Review of an antibody Fv against an unannotated Actinomycetes protein

The starting design is an antibody Fv that lays its heavy-chain CDR-H3 loop along a strand of the target, an unannotated protein from Actinomycetes. All structures and outcomes here are computed predictions, and no affinity has been measured. Numbering is sequential along each chain.

Target: MEYSAAKKIFDVNVMATMRWTKKVTESWMGSNEGAVVNVASLAGIKPETGIGMYGVSKAALFQLTRQLAVELGPNIRVNAVAPAVVKTRFAEKLFVGQEEELAKRYAVGRLGEPEDVAAAVAFLGSSDAAWITGQILTLDGGVTLTGGF

Starting design: VH: QVHLVQSGSELKKPGASVKVSCKASGYTFTLYDMKWVRQAPGQGLEWMGWISAVSGKPAYAQGFTGRFVFSLDTSVDTAFLEISSLKTEDTGIYYCATNPPTIIDGIFIFLDRISVWGRGTLVTVSS VL: QSVLTQPPSASGTPGQSVNISCSGSSSIIRGNYIYWYQQLPGTAPKLLIYRNSNRHSGVPDRFSGSKSDTSASLAISGLRSEDEADYYCATYLGSSNSWLFGGGTKLTVL

A model of the two together, with the target as the first chain:
């Protein structure tokens, strides 16, 4: 991966969040409350060959999430999710014909789906998560713990 | 486009029960809390509370902690308000309402405001 | 106890400006964002103003909001007959995760 492509990845994944934070700070004068959930990646936790600065950018987003949680509290909670690769129509070729074998690698016994990530994001954004801020929630069905990653 | 479609008017006697439905469309139902607001005849808007679409856990405003029950059926994207042991003072219009998150480049922003309302369900309680 | 107080009524003639007030304690008004809702006869409330002064999508610029330490105001310039409605101020109380509504103001366009 060329350094110019790496800069674009960092701009999209990290600097956009910083720019948004400036906008929120300027716009959210007073004690109004809300929540922010950043979609990061398992790539920020586990390195992988061939992904270049992508994993680095997602790891940087973890610390940015923590920093924003401190700076924007108590009014705004800030968390992130770090999902593993999930089943999508686009990724179908990766698991067709071998889903049963791949599922054994996950502690929960199945591959993840986009709805699994959506549910976690909605929970972190809800008032049910009122005491949760600055956290990075790994969504991987336990695959990184079982060694099947 | 986000829509909340509420069930039709109800005419009930004191002591009966009523169940008002609020069917959501145009968004993923589990991303929003559902809010309930009452308006008695000739009166203003009154906050009743909310229910978490994620957990199904309700929270009730003071004065609504007894006979009022919020619930969900996520299989049909529908929220419910059930009122038991109806009294004549329960007569009014019951609104469901919600506030969708803003999504910017993988950033989900949940702000506290009420921007989408159902049309309201009139519940009339008379003997 | 938290209360948002509005005058029960207001009136004006077409083309005039009108202000609708919303008052409360400094801890409520100064400490929280104020929202304004319009309720046309026989319809559900609609959001007009959020966060003190921002117009919701599709709201004409003749509607404006402002706030001081103990009061907020909704101003309607160039008054039209279709503006005849009930108007509510509201705020979000983060400590209790709840909404507080004012008593409402019935606007009559004469």
């Amino acid at each position: 991966m060329e350094y110019s492509a790496a800069k674009k990845i960092f701009d999209v994944n990290v600097m956009a969040t910083m720019r948004w934070t400036k906008k929120v700070t300027e716009s959210w004068m007073g004690s109004n409350e809300g929540a922010v959930v950043n979609v990061a990646s398992l790539a920020g936790i586990k390195p992988e060959t061939g992904i270049g600065m992508y994993g680095v950018s997602k790891a940087a987003l973890f610390q940015l999430t923590r920093q924003l949680a401190v700076e924007l509290g108590p009014n705004i909670r800030v968390n992130a999710v770090a999902p593993a690769v999930v089943k999508t129509r686009f990724a179908e070729k990766l698991f067709v014909g071998q889903e049963e074998e791949l599922a054994k690698r996950y502690a929960v016994g199945r591959l993840g789906e986009p709805e699994d990530v959506a549910a976690a994001v909605a929970f972190l954004g809800s008032s049910d998560a009122a005491w949760i801020t600055g956290q990075i929630l790994t969504l991987d069905g336990g695959v990184t713990l079982t060694g099947g990653f | 486009q986000v829509h909340l479609v509420q069930s039709g008017s109800e005419l009930k006697k004191p002591g009966a029960s009523v169940k008002v439905s609020c069917k959501a469309s145009g968004y993923t139902f589990t991303l929003y809390d559902m809010k309930w607001v009452r308006q008695a005849p000739g009166q203003g808007l009154e906050w009743m509370g909310w229910i978490s679409a994620v957990s199904g856990k309700p929270a009730y405003a003071q004065g609504f902690t007894g006979r009022f029950v919020f619930s969900l059926d996520t299989s049909v994207d529908t929220a419910f308000l059930e009122i038991s042991s109806l009294k004549t003072e329960d007569t009014g219009i019951y609104y469901c309402a919600t506030n969708p998150p803003t999504i910017i480049d993988g950033i989900f922003i949940f702000l506290d405001r009420i921007s989408v309302w159902g049309r309201g369900t009139l519940v009339t309680v008379s003997s | 106890q938290s209360v948002l107080t509005q005058p029960p009524s207001a009136s004006g003639t077409p083309g005039q400006s009108v202000n609708i007030s919303c008052s409360g304690s400094s801890s409520i008004i100064r400490g929280n964002y104020i929202y304004w809702y319009q309720q046309l006869p026989g319809t559900a409330p609609k959001l007009l103003i959020y966060r003190n002064s921002n117009r919701h999508s599709g709201v004409p610029d003749r509607f404006s909001g402002s706030k001081s330490d103990t009061s907020a105001s909704l101003a309607i310039s160039g008054l039209r007959s279709e503006d005849e409605a009930d108007y509510y101020c509201a705020t979000y109380l983060g400590s209790s995760n709840s909404w507080l509504f004012g008593g409402g103001t019935k606007l009559t366009v004469l």

Heavy-chain G106, F108 and F110 pair through backbone hydrogen bonds with target V39, V37 and A35, respectively, and both phenylalanines also reach target V121 on a helix. Heavy-chain I104, I107, I109 and L111 cover a helical surface formed by target T17, W20 and W28. The light chain sits mainly around target W28 to N32.

Step 1 swaps heavy-chain D to L at position 112, light-chain Y to L at position 35 and light-chain S to W at position 95. The set is predicted to be harmless but no real gain, so the start remains the working design. Heavy-chain L112 replaces a like-charge pairing with packing against target E33, while light-chain L35 loses a hydrogen bond to target N32 and light-chain W95 finds no lasting partner. The effects may cancel.

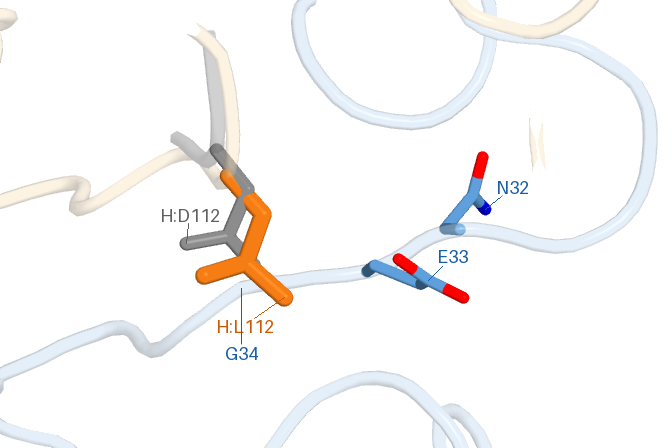
Heavy-chain D to L at position 112 beside target N32, E33 and G34, with the old side chain gray, the new one orange and the target blue. The close-ups each come from a single predicted structure, whose polar contacts are dashed; the discussion ignores those that don't recur across predictions.

Step 2 swaps heavy-chain V to P at position 54, heavy-chain I to T at position 109 and light-chain R to Y at position 51. Predicted affinity falls, and the swaps are dropped. Heavy-chain I109 and light-chain R51 both rest on target W28 beforehand, so disturbing that patch may be costly. The variant cannot be placed reliably, which leaves its contacts unknown.

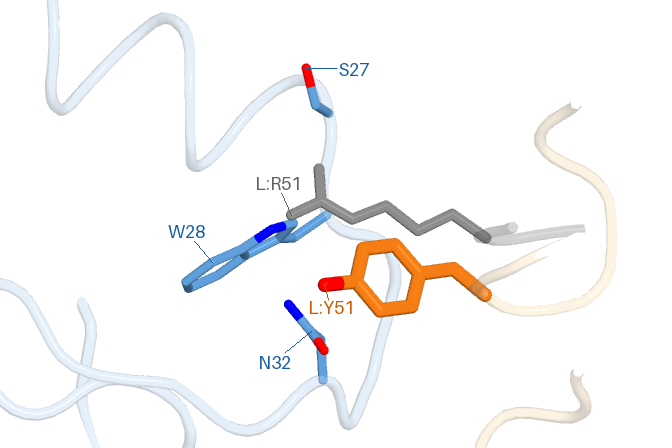
Light-chain R to Y at position 51, with target S27, W28 and N32.

Step 3 swaps heavy-chain L to Y at both position 31 and position 111. The pair is predicted to strengthen binding and enters the working design. Heavy-chain Y31 keeps the contact with target A122 and adds A118, while heavy-chain Y111 stays on target W28 and adds V24. The larger rings plausibly cover more of each helix, though neither can be credited alone.

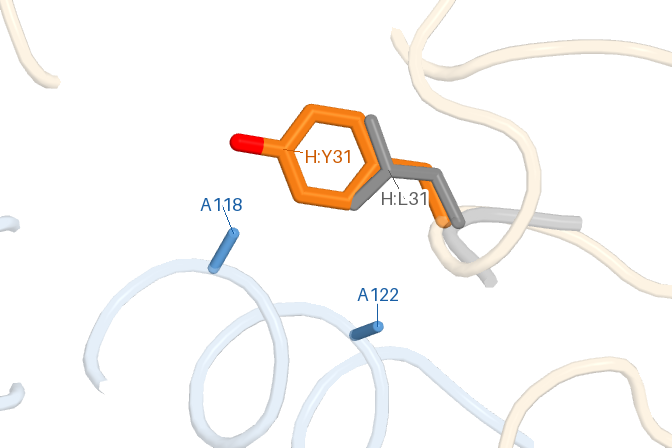
Heavy-chain L to Y at position 31, with target A118 and A122.

Step 4 makes heavy-chain swaps of D to F at position 33, G to I at position 106 and F to I at position 108. They are predicted to be harmful and are discarded. Both backbone bonds survive, and heavy-chain I106 gains packing on target N13 and V39, but heavy-chain I108 no longer reaches target V39. Heavy-chain F33 only grazes target A122. The binder shifts and light-chain R51 leaves target W28, suggesting that redistributing bulk along the strand disturbs the wider fit.

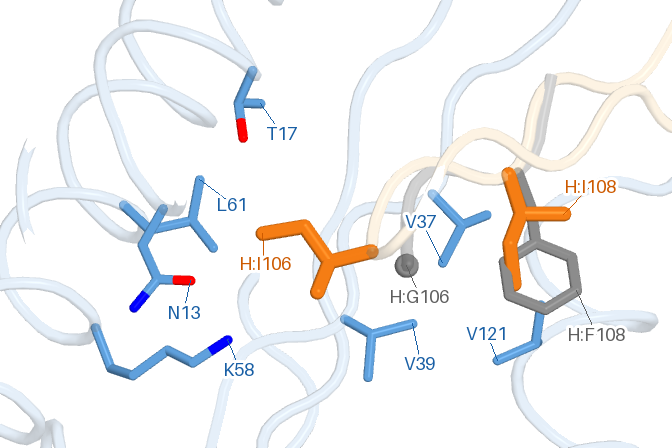
Heavy-chain F to I at position 108 and G to I at position 106, among target residues including N13, V37, V39 and V121.

Step 5 makes heavy-chain swaps of S to L at position 52, K to R at position 57 and D to H at position 112. Predicted affinity rises, and all are carried forward. Heavy-chain L52 trades a hydrogen bond to target D128 for packing on S126 and D128. Heavy-chain R57 forms a salt bridge with that aspartate, where lysine had no stable contact. Heavy-chain H112 lies against target E33 and bonds to the backbone of target N32. Together, the swaps probably suit these acidic loops better.

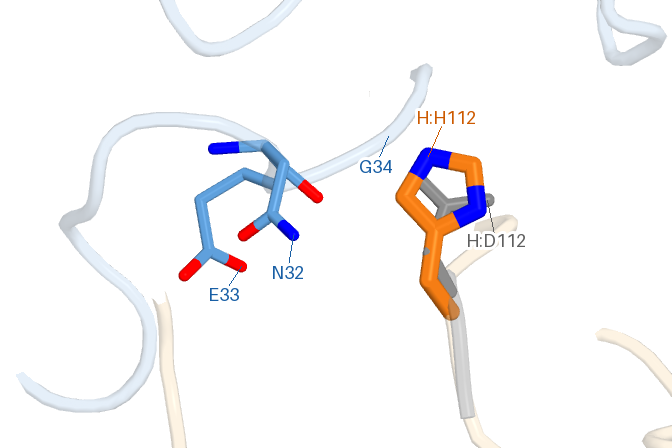
Heavy-chain D to H at position 112, with target N32, E33 and G34.

Step 6 makes heavy-chain swaps of I to T at position 109, Y to D at position 111 and H to Y at position 112. This is predicted to weaken binding, so the working design stands. Contacts alone do not explain it: heavy-chain T109 and D111 both touch target W28, and heavy-chain Y112 exchanges its bond to target N32 for bonds to R77 and the G125 backbone. Polar and charged groups may pay to shed water against the hydrophobic helix.

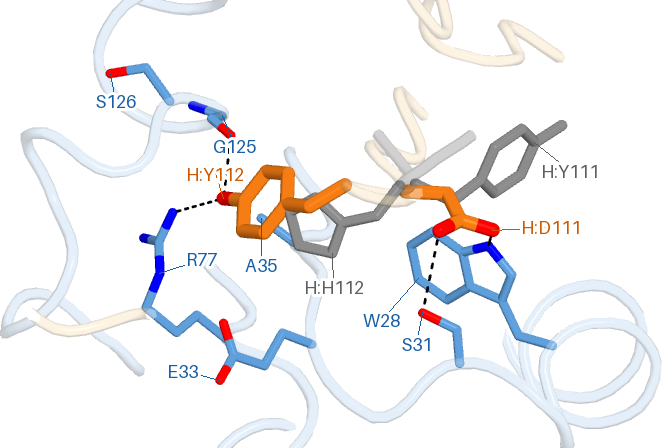
Heavy-chain H to Y at position 112 and Y to D at position 111, among target residues including W28, E33, R77 and G125.

Step 7 swaps heavy-chain Y to H at position 31 and light-chain G to F at position 31. The pair is predicted to be harmful and is left out. The histidine only brushes target A118, where tyrosine sat firmly, and the phenylalanine loses the glycine's backbone hydrogen bond to target S31. Either loss could be responsible.

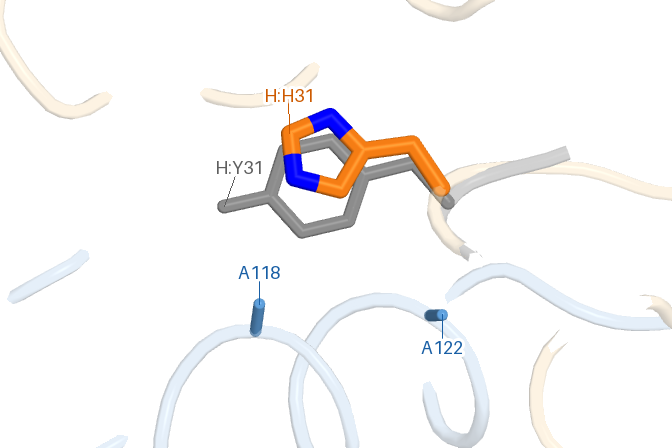
Heavy-chain Y to H at position 31, with target A118 and A122.

Step 8 swaps heavy-chain Y to S at position 31, heavy-chain F to Q at position 110 and light-chain G to L at position 94. Predicted affinity falls sharply, and nothing is kept. In the working design, heavy-chain F110 nestles among target A35, V37, V121 and G125, and heavy-chain Y31 covers target A118. Removing both rings probably strips out important packing, but there is no dependable model of the new complex.

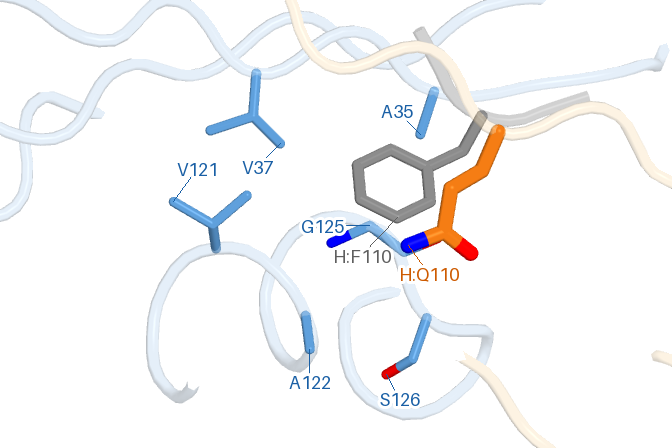
Heavy-chain F to Q at position 110, with the target site around A35, V37, V121 and G125.

Step 9 swaps heavy-chain I to R at position 104, heavy-chain I to V at position 109 and light-chain Y to E at position 92. These are predicted to weaken binding and are set aside. Heavy-chain R104 still meets target W20, and heavy-chain V109 touches W20 and W28 as well as V24 on the same helix. Light-chain E92, however, gives up packing on target N32 and brings a negative charge near target E33. That repulsion may contribute, as may heavy-chain L52 leaving target S126 and D128.

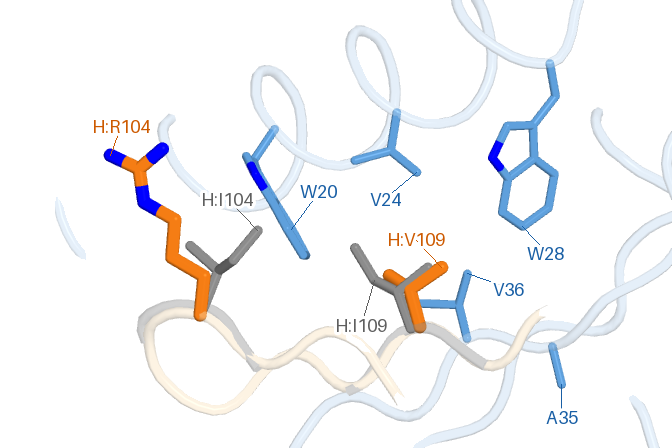
Heavy-chain I to V at position 109 and I to R at position 104, among target residues including W20, V24 and W28.

Step 10 swaps heavy-chain V to I at position 54, heavy-chain F to E at position 110 and light-chain R to T at position 51. The set is predicted to be very harmful and is rejected. No trustworthy placement emerges, but glutamate would put a charge into the nonpolar site around target V37 and V121. Threonine also cannot reproduce the salt bridge that light-chain R51 makes with target E33 in the working design.

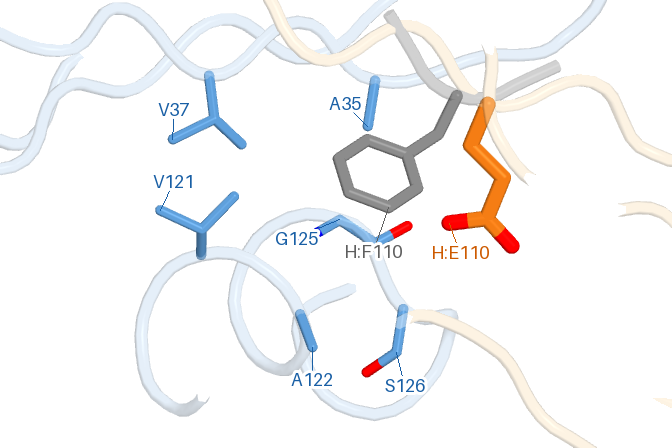
Heavy-chain F to E at position 110, with the target site around A35, V37, V121 and G125.

Step 11 makes heavy-chain swaps of L to G at position 52 and Y to I at position 111. Predicted affinity falls, leaving the working design unchanged. Glycine has no side chain to lay against target S126 and D128, and heavy-chain V54 loses target A122. Heavy-chain I111 still reaches target W28, so the clearer loss is in CDR-H2, although the missing ring may also matter.

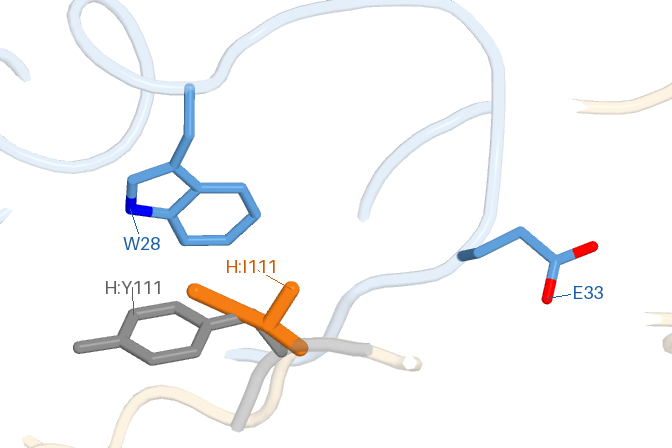
Heavy-chain Y to I at position 111, with target W28 and E33.

Step 12 makes heavy-chain swaps of L to Y at position 52, F to Y at position 108 and R to K at position 113. They are predicted to weaken binding and are not retained. Heavy-chain Y52 only skims target S127 and D128, losing the leucine's packing. Heavy-chain Y108 keeps its contacts, though its hydroxyl may be poorly suited to target V39 and V121. Neither residue at heavy-chain position 113 engages the target consistently.

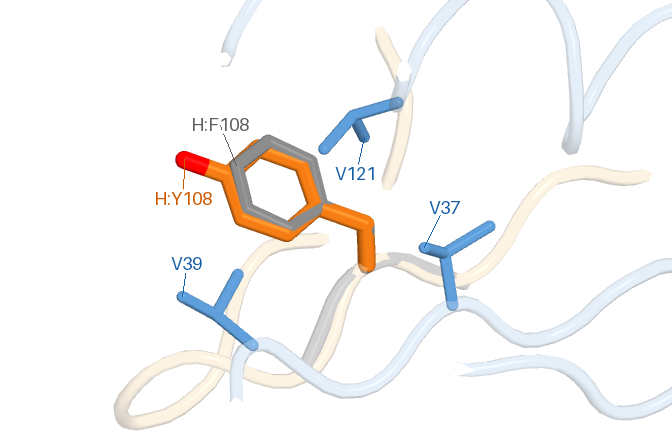
Heavy-chain F to Y at position 108, with target V37, V39 and V121.

Step 13 makes heavy-chain swaps of I to M at position 107, F to H at position 110 and Y to F at position 111. Predicted affinity falls steeply, and the set is dropped. Heavy-chain H110 holds the backbone bond to target A35 but loses target V37 and V121. Heavy-chain M107 moves from target T17 to W20 and V36, and heavy-chain F111 from target W28 to V24. Strand pairing seems to need hydrophobic packing alongside it, which a smaller, polar ring supplies poorly.

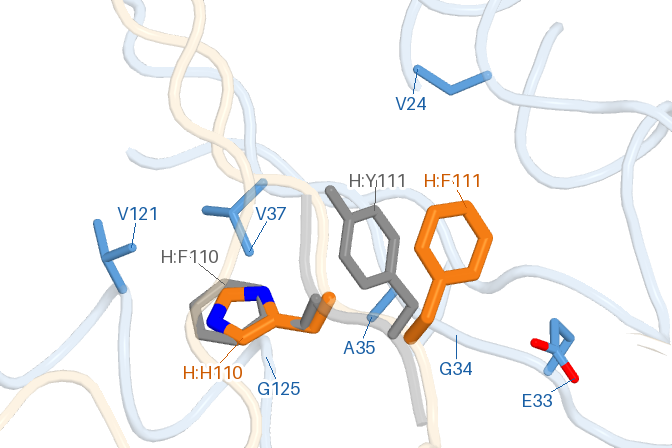
Heavy-chain F to H at position 110 and Y to F at position 111, among target residues including V24, A35, V37 and V121.

Step 14 makes heavy-chain swaps of T to V at position 30, D to E at position 105 and H to N at position 112. The combination is predicted to be helpful and becomes the working design. Heavy-chain V30 settles on target A118 and A122, where threonine made only glancing contact, and neighbouring heavy-chain Y31 gains target V121 and A122. Heavy-chain N112 bonds to the target backbone at E33 instead of N32, while heavy-chain position 105 remains unengaged. Fuller coverage of the helix is one likely contributor.

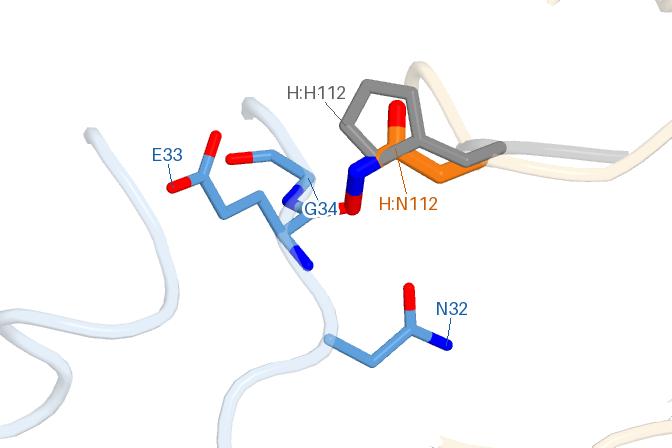
Heavy-chain H to N at position 112, with target N32, E33 and G34.

Step 15 swaps heavy-chain T to N at position 28, heavy-chain M to I at position 34 and light-chain N to E at position 97. Predicted affinity rises, and the swaps are kept. Their own contacts explain little: heavy-chain N28 just reaches target A118, heavy-chain I34 makes no lasting contact, and light-chain E97 preserves a hydrogen bond to target S127. A new bond from heavy-chain R57 to that serine may help, although some contacts elsewhere are lost.

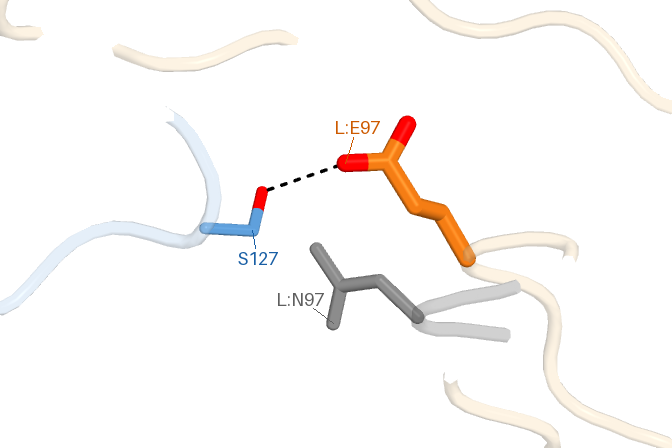
Light-chain N to E at position 97, with target S127.

Step 16 swaps heavy-chain I to L at position 107 and light-chain Y to E at position 33. Predicted affinity is about level, and the working design stays. The leucine rests on target W20 instead of T17. The glutamate keeps hydrogen bonding to target S31 and touches N32, but lacks the tyrosine's bond to the target M29 backbone. These appear to be roughly even trades.

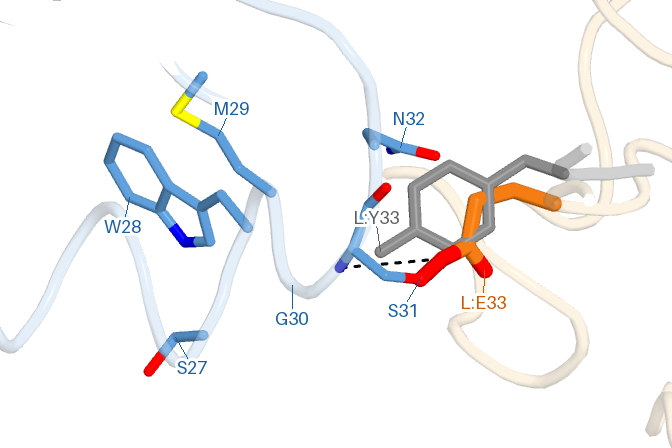
Light-chain Y to E at position 33, with target S27 through N32.

The best design overall comes from step 15 and also carries the swaps of steps 3, 5 and 14, ending with N at heavy-chain position 112. It is predicted to bind far more strongly than the start, through a confidently modelled interface.

Final design: VH: QVHLVQSGSELKKPGASVKVSCKASGYNFVYYDIKWVRQAPGQGLEWMGWILAVSGRPAYAQGFTGRFVFSLDTSVDTAFLEISSLKTEDTGIYYCATNPPTIIEGIFIFYNRISVWGRGTLVTVSS VL: QSVLTQPPSASGTPGQSVNISCSGSSSIIRGNYIYWYQQLPGTAPKLLIYRNSNRHSGVPDRFSGSKSDTSASLAISGLRSEDEADYYCATYLGSSESWLFGGGTKLTVL

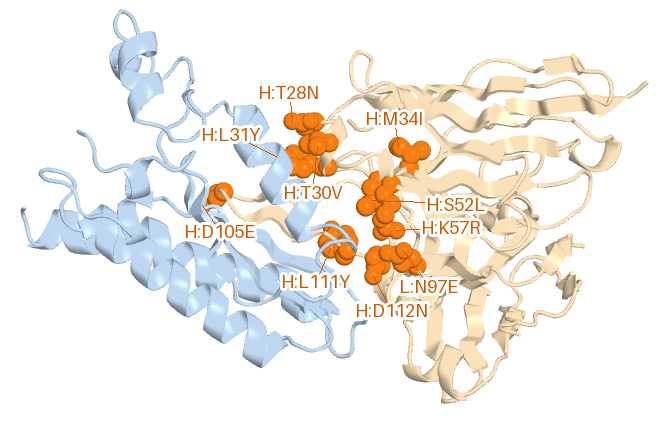
The final complex, with the target pale blue, the binder pale orange and side chains that differ from the start as orange spheres.

The predictions favor a binder that pairs heavy-chain G106, F108 and F110 with the target strand from A35 to V39 and flanks it with hydrophobic side chains. Since swaps always come in groups, preferences at single positions are inferences. The clearest is for phenylalanine at heavy-chain position 110, where Q, E and H each accompany a large predicted loss. Heavy-chain F108, I109 and Y111 also look worth keeping, as does light-chain R51 against target W28.

Around that core, the predictions favor nonpolar and aromatic cover from heavy-chain V30, Y31 and V54 over target A118 to A122. Near target S126 to D128 they favor leucine at heavy-chain position 52 and arginine at 57, and beside target E33 a compact, neutral hydrogen-bonding residue at heavy-chain position 112. They argue against adding negative charge close to target E33, shrinking the aromatic side chains that carry the packing, and putting polar groups into the site between target V37 and V121.